The target was a lysozyme inhibitor LprI N-terminal domain-containing protein from an unclassified Synechococcus.

Target sequence: MVIRLLSLMAASWLLSSSALAQDVLSCTSLQERYQALADQALQQEILLLKAVRQRLCPAISQQAESARSSQPGAEPIDFDALLSCRHRAEAELQATRVPLYRNRRQLAFYTARGAALAREADGWLERKDQAGCP

The site was a mostly helical surface with an adjoining loop, and the starting binder was a 69-residue minibinder with three helices.

Starting sequence: MLSESEAKKIAYEIGEEMADFLSSLGREEDAEKIKDFVEKKVKEFEGDIDKIEKFVEELKIEKKDLIED

Computed backbone of the complex, before any changes:
Amino acid sequence: MVIRLLSLMAASWLLSSSALAQDVLSCTSLQERYQALADQALQQEILLLKAVRQRLCPAISQQAESARSSQPGAEPIDFDALLSCRHRAEAELQATRVPLYRNRRQLAFYTARGAALAREADGWLERKDQAGCP
Amino acid sequence: MLSESEAKKIAYEIGEEMADFLSSLGREEDAEKIKDFVEKKVKEFEGDIDKIEKFVEELKIEKKDLIED
């Protein structure tokens, strides 16, 4: 059955059935919905991670903030230390908190909002897989 | 489902975006350092797609922290 032709011929029938309209979501649209929620989930977790990293590594956190604000006399950023401090912050979260959710790529979410967004994002990823998208 | 070569490409692209932002602020030393840092880590993780993908995700976070707030 050629979906494109039958969709046009069934247009008046689809106006009486909302279930068939849901079958026209493209792989691109499914990916976009997934990505938007995954990004929002990450943004929520970034706030927690930044607070932990700022506590563990205040000088390194100040370097990054100073660079963004273009403060005069700011020291160059030490990217190796920045990544190392991120790993230390992640390790502390793992040692002191229980994840509320782990997504399909095994990324842990420790905030209620981040976990909810990540769970919803995985729902869209599941729909994408079920539609046979690459 | 990223290949290793596609993950490397994304890492380099993120590094260039961060470097361009830092250059726009007059921080040319940092712009060079982030590009060198990305090259170093991609080479360090060569052959290990899981480590390269993790590094890409970490770079996305650092880019958002640097540029978007």
């Amino acid at each position: 059955m050629v979906i494109r032709l039958l969709s046009l011929m069934a247009a008046s029938w689809l106006l009486s059935s909302s279930a068939l309209a849901q079958d026209v979501l493209s792989c691109t649209s499914l990916q976009e919905r997934y990505q938007a929620l995954a990004d929002q989930a990450l943004q929520q977790e970034i706030l927690l991670l930044k607070a932990v990293r700022q506590r563990l590594c205040p000088a390194i956190s100040q370097q990054a903030e100073s660079a963004r604000s273009s403060q005069p006399g700011a020291e160059p950023i030490d990217f190796d230390a920045l990544l190392s401090c991120r790993h230390r912050a992640e390790a502390e979260l793992q040692a002191t908190r229980v994840p509320l959710y782990r997504n399909r790529r095994q990324l842990a979410f420790y905030t209620a909002r981040g976990a909810a967004l990540a769970r919803e994002a995985d729902g869209w990823l599941e729909r994408k897989d079920q539609a046979g998208c690459p | 489902m990223l290949s290793e070569s596609e993950a490397k490409k994304i890492a380099y692209e993120i590094g260039e975006e961060m470097a361009d932002f830092l250059s726009s602020l007059g921080r040319e030393e940092d712009a060079e350092k982030i590009k060198d840092f990305v090259e170093k880590k991609v080479k360090e993780f060569e052959g290990d797609i899981d480590k390269i993908e993790k590094f890409v995700e970490e770079l996305k976070i650092e880019k958002k922290d640097l540029i978007e707030d």

On the target, the hydrophobic residues I46, F79, L82 and L83 lay among charged ones, including K50, R53, D80 and R86. The binder's second helix met the target from P76 to L83, its third helix reached from L42 across to H87, and the end of its first helix and the following loop lay by target A67 and R68.

All structures were predicted, and effects on binding were estimated by scoring their interfaces rather than measured. Each candidate was made from the running best and compared with it.

## Candidate 1: K64A and D69N

Together, K64A and D69N were predicted to be neutral. In the binder's third helix, K64 had only grazed target D39 and Q43, and alanine was similarly peripheral beside target I46. At the binder's C-terminus, N69 kept the hydrogen bond to target R68, a backbone interaction that needs no particular side chain. The starting design remained the running best.

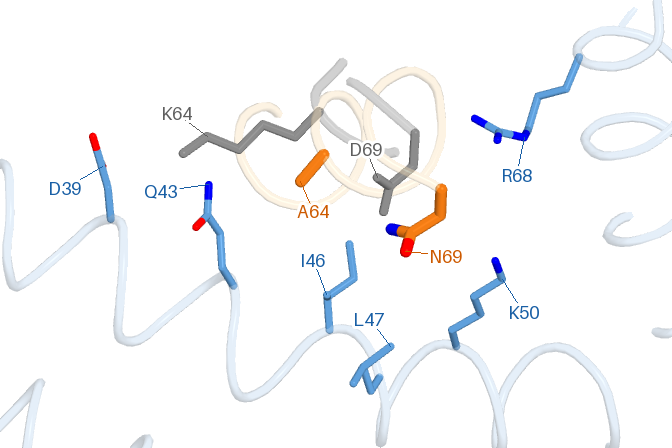
K64A and D69N near target D39, Q43, I46 and R68, with old side chains gray, new ones orange and target residues blue. Throughout, dashed lines are the polar contacts of just the one model drawn; some don't hold up in repeat predictions, and the text doesn't count them.

## Candidate 2: L25V and D69N

With L25V and D69N, the modelled interface improved. L25, in the binder's first helix, had rested against target R68, whereas the smaller valine just brushed target A67 and S70. Binder position 69 lost its side-chain charge and kept its backbone bond to target R68. These contacts did not explain the gain, and neither mutation was tested alone. Both were carried forward in the new running best.

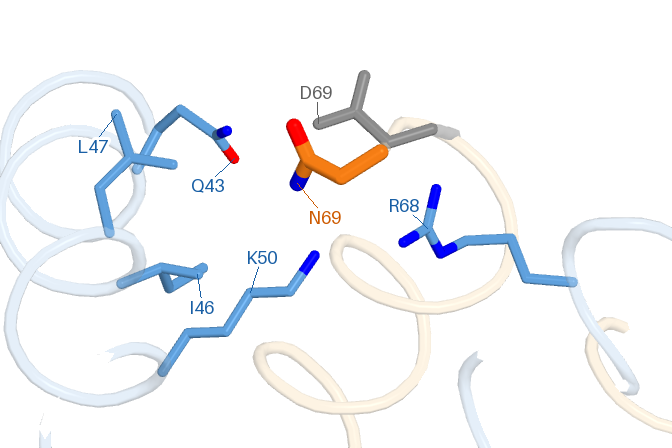
D69N with target Q43, I46, L47, K50 and R68.

## Candidate 3: E62M

E62M scored about level with the running best. The glutamate, in the binder's third helix, had formed salt bridges with target R53 and R86 while touching L82. Methionine gave up the charge pairing and lay against target L82 and L83, suggesting that hydrophobic contact could compensate. The mutation was not kept.

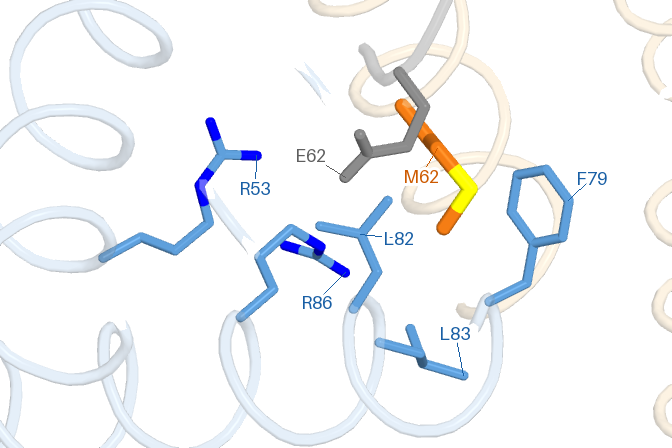
E62M among target R53, F79, L82, L83 and R86.

## Candidate 4: D30V and N69Q

The modelled interface deteriorated with D30V and N69Q. In the binder's second helix, D30 had hydrogen-bonded to the backbone of target I77. Valine, whose side chain cannot form hydrogen bonds, simply packed against target I77 and F79. Binder Q69 lost the backbone bond to target R68, and binder K33 and D65 lost their hydrogen bonds to target I77 and R68, respectively. New contacts around the first helix apparently did not offset these losses, for which either mutation could have been responsible.

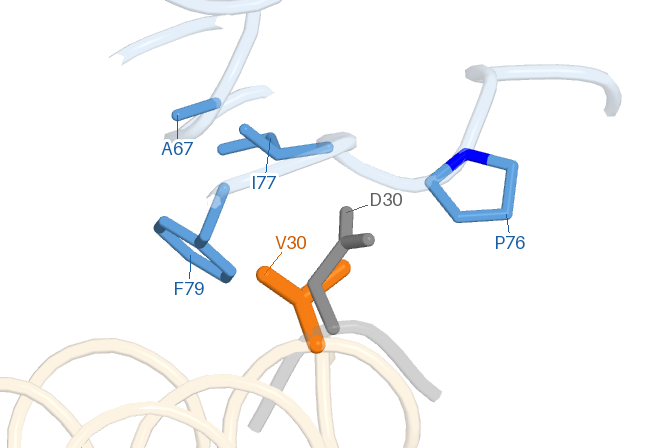
D30V beside target A67, P76, I77 and F79.

## Candidate 5: E62D

E62D was predicted to be deleterious. Aspartate, one methylene shorter than glutamate, retained the salt bridge to target R86 but no longer reached R53 or L82. Methionine had also lost the R53 bridge, without penalty, so the likely problem was a short, charged side chain that offered no hydrophobic contact in exchange.

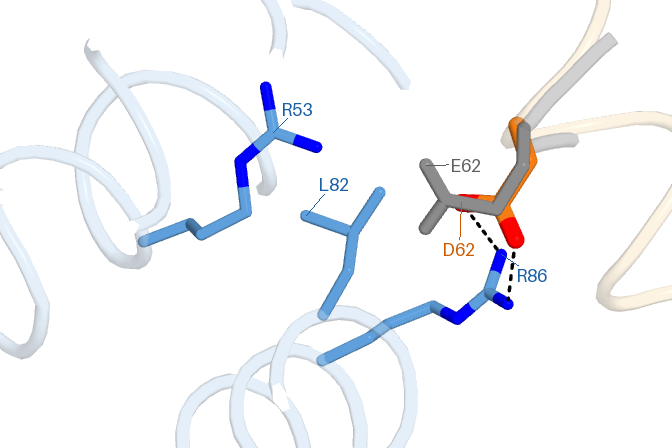
E62D with target R53, L82 and R86.

## Candidate 6: I34E and F55Y

The combination of I34E and F55Y scored far below the running best. Binder I34 had packed against target F79, and binder F55 against target L83. The mutant could not be placed reliably on the target, so its contacts were unknown. Putting a charge and a hydroxyl against hydrophobic surface was plausibly costly, since polar groups must shed water to be buried, but their effects could not be separated.

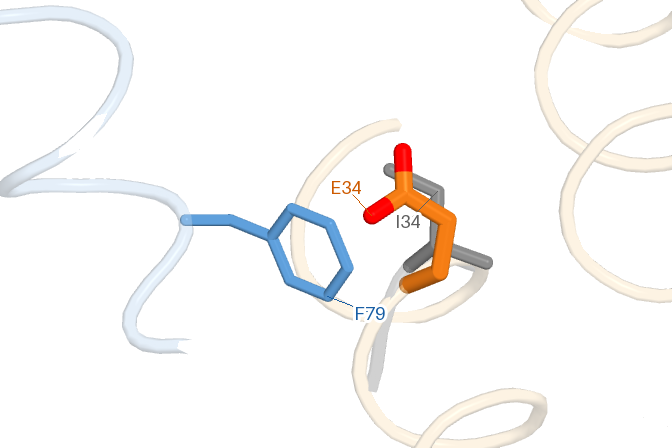
I34E beside target F79, with the variant superimposed on the earlier design's pose.

## Candidate 7: K33W and I61D

Paired, K33W and I61D were predicted to be strongly deleterious. Binder K33 had lain along target P76 and F79 and hydrogen-bonded to the I77 backbone, while binder I61 had contacted target I46 and R86. No dependable binding arrangement emerged for the mutant. The bulky tryptophan may have fitted the target loop poorly, or the aspartate may have removed needed hydrophobic packing.

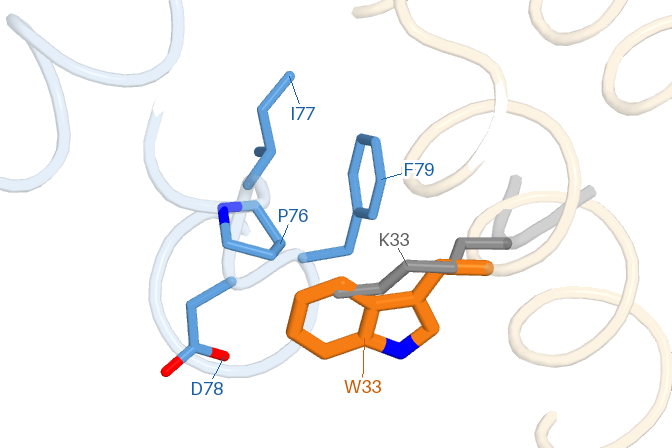
K33W near target P76, I77, D78 and F79.

## Candidate 8: V25Q and F37R

After V25Q and F37R, the modelled interface deteriorated sharply. F37, in the binder's second helix, had covered target F79, D80 and L83. Arginine replaced that packing with a salt bridge to target D80, while binder K40 lost its own bridge to the same residue. Binder Q25 gained a hydrogen bond to target S70. Although F37R was not isolated, a reasonable inference was that aromatic packing had been traded for a charge pairing the binder already had.

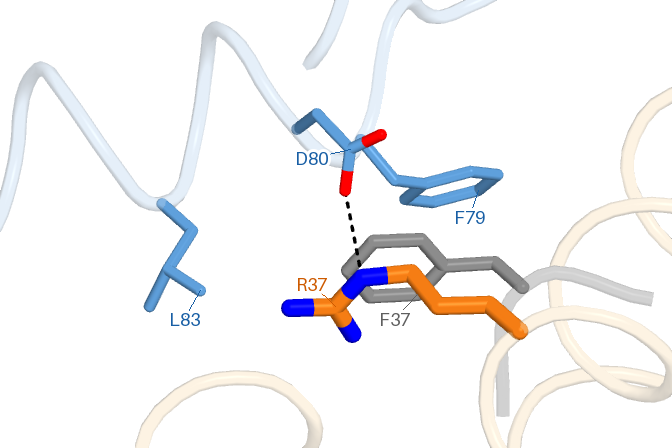
F37R facing target F79, D80 and L83.

## Candidate 9: R27H and E62N

R27H with E62N scored far below the running best. R27, in the loop after the binder's first helix, had touched target A67 and hydrogen-bonded to the E75 backbone. Histidine has less reach, and asparagine at binder position 62 has neither glutamate's charge nor methionine's hydrophobic length. Either could have mattered, but the predicted placement was too uncertain to show how.

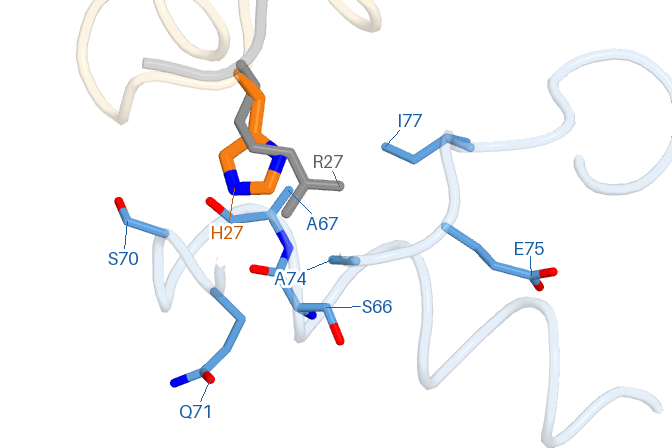
R27H near target S66, A67, S70 and E75.

## Candidate 10: L22F and V25L

L22F and V25L left the modelled interface about as good as before. In the binder's first helix, L22 had scarcely reached target A67 and F79, whereas phenylalanine packed against I77 and F79. Restoring leucine at binder position 25 firmed up contact with target S70. Closer packing thus brought no evident advantage, and the pair was dropped.

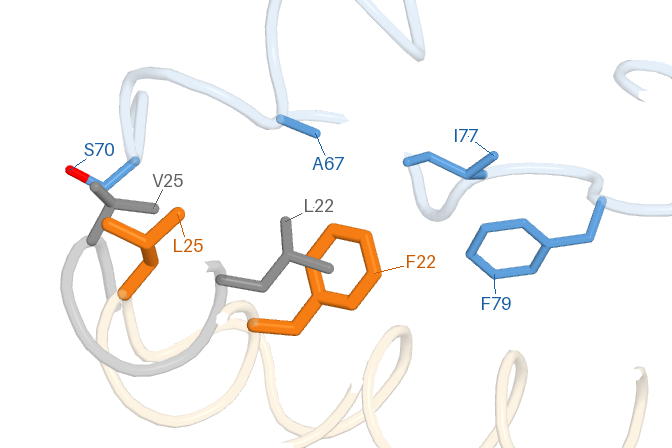
L22F and V25L with target A67, S70, I77 and F79.

## Candidate 11: I61D and E62Q

The prediction for I61D with E62Q was deleterious. Binder D61 formed a salt bridge with target R86 but lost isoleucine's contact with target I46. Binder Q62 gave up the bridges to target R53 and R86 and only skimmed F79, L82 and L83. The new charge pair seemingly could not repay the combined losses.

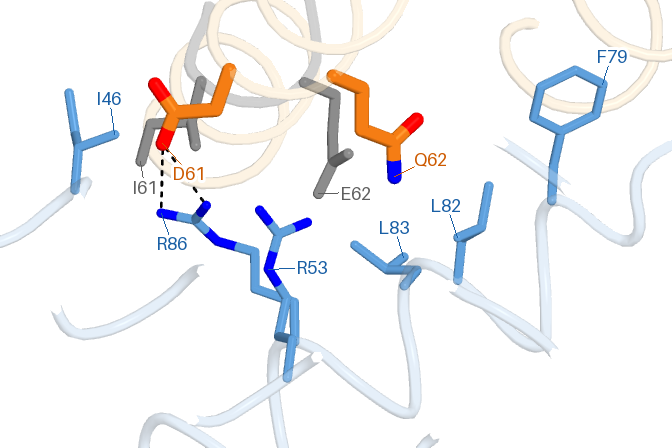
I61D and E62Q among target I46, R53, L82 and R86.

## Candidate 12: N69Y

N69Y was predicted to be neutral. Tyrosine preserved the backbone bond to target R68, added a hydrogen bond to target Q43, and lay against Q43, I46 and L47. The contacts did not reveal why this failed to help, though a chain's last residue is often mobile and may contribute little. The running best kept N69.

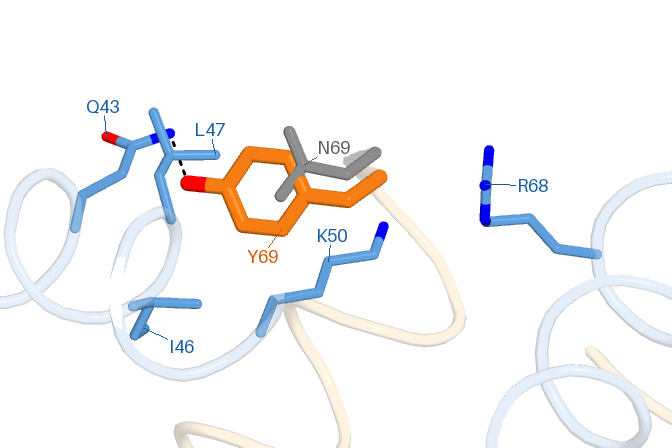
N69Y beside target Q43, I46, L47 and R68.

## Candidate 13: R27P and E62D

R27P and E62D together were predicted to be highly deleterious, and the binder's position on the target became uncertain. Proline restricts the backbone and lacks the side chain that arginine had presented to target A67 and E75. Because E62D alone had done less harm, the proline probably added to the damage, perhaps by distorting the binder's loop.

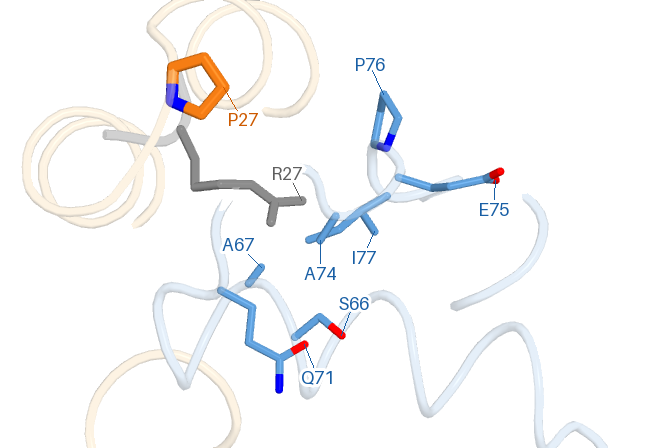
R27P near target A67, E75 and P76, with the variant overlaid on the earlier design's pose.

## Candidate 14: R27S

R27S scored above the running best. Serine kept contact with target A67 and hydrogen-bonded to its backbone, in place of arginine's bond to the backbone of target E75. As the only mutation, it could be credited with the gain. A small polar residue may have suited this close approach better than a long, flexible one. S27 joined V25 and N69 in the running best.

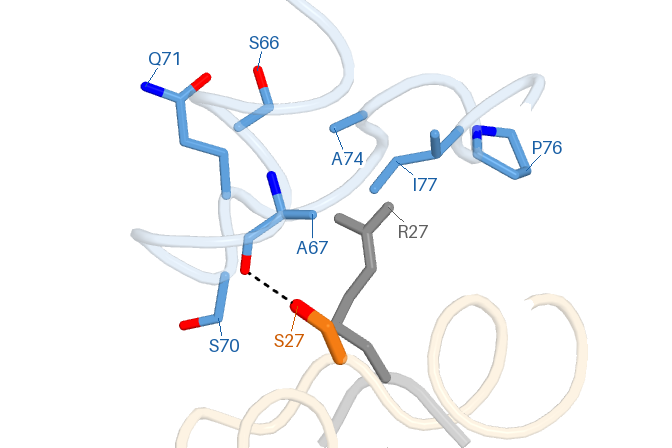
R27S with target S66, A67, S70 and Q71.

## Candidate 15: D30S and E62M

D30S plus E62M was predicted to be beneficial. Binder S30 preserved aspartate's packing against target I77 and the hydrogen bond to its backbone, which valine had lost. Binder M62 surrendered the salt bridges to target R53 and R86 and made only light contact with F79, L82, L83 and R86. Since E62M had been neutral earlier, keeping the bond at position 30 without a charge may have helped, but serine was never tested alone. Both mutations were carried forward.

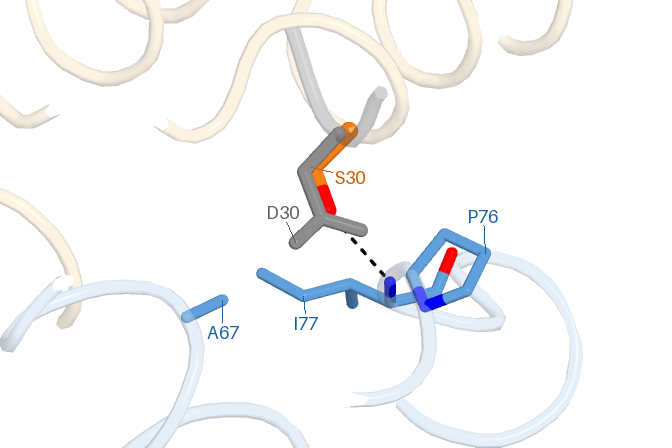
D30S beside target A67, P76 and I77.

## Candidate 16: I61V and I67K

With I61V and I67K, the design scored on a par with the running best. Valine maintained isoleucine's contacts with target I46 and R86, suggesting that a slightly smaller hydrophobic residue sufficed. Binder position 67 remained at the fringe of target R68 with either side chain. Neither mutation was retained.

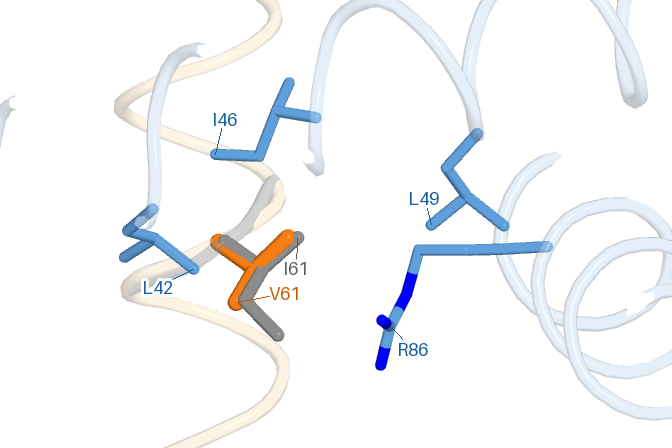
I61V among target L42, I46, L49 and R86.

## The resulting design

The overall best was candidate 15, carrying L25V, R27S, D30S, E62M and D69N. It scored far above the starting design, and its interface was predicted with confidence.

Final sequence: MLSESEAKKIAYEIGEEMADFLSSVGSEESAEKIKDFVEKKVKEFEGDIDKIEKFVEELKIMKKDLIEN

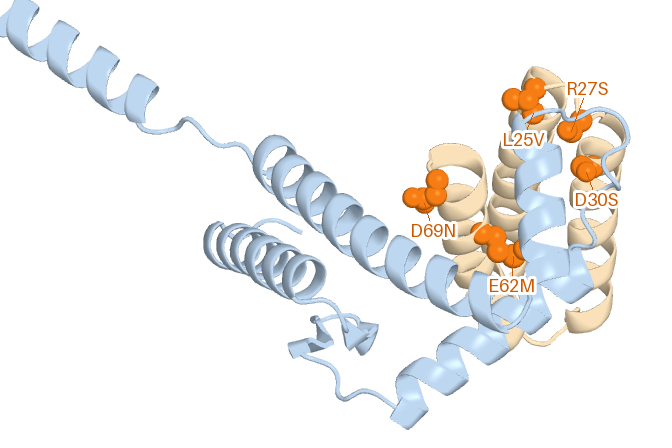
The whole final complex, with the target pale blue, the binder pale orange and side chains that differ from the start shown as orange spheres.

Against this target, the predictions favored a hydrophobic center: binder I34 and an aromatic F37 over the target's F79 and L83 patch, and isoleucine or valine at binder position 61 against target I46. Charged replacements at these positions always accompanied poorer outcomes, although each came with another mutation. Around this center, the final model paired binder K40 with target D80, binder E57 and E58 with target R105 and R86, and binder D65 with target K50 and R53. Those binder residues were never mutated, so their importance was untested.

Near the backbone of target A67 and I77, the favored design had small, uncharged hydrogen-bonding side chains, namely serines at binder positions 27 and 30. Candidates with histidine or proline at 27, or valine at 30, fared worse. Binder position 62 accepted a long glutamate or methionine, while the predictions argued against aspartate and, less directly, asparagine or glutamine. Extra bulk at binder positions 22 and 69 added contacts without a predicted benefit.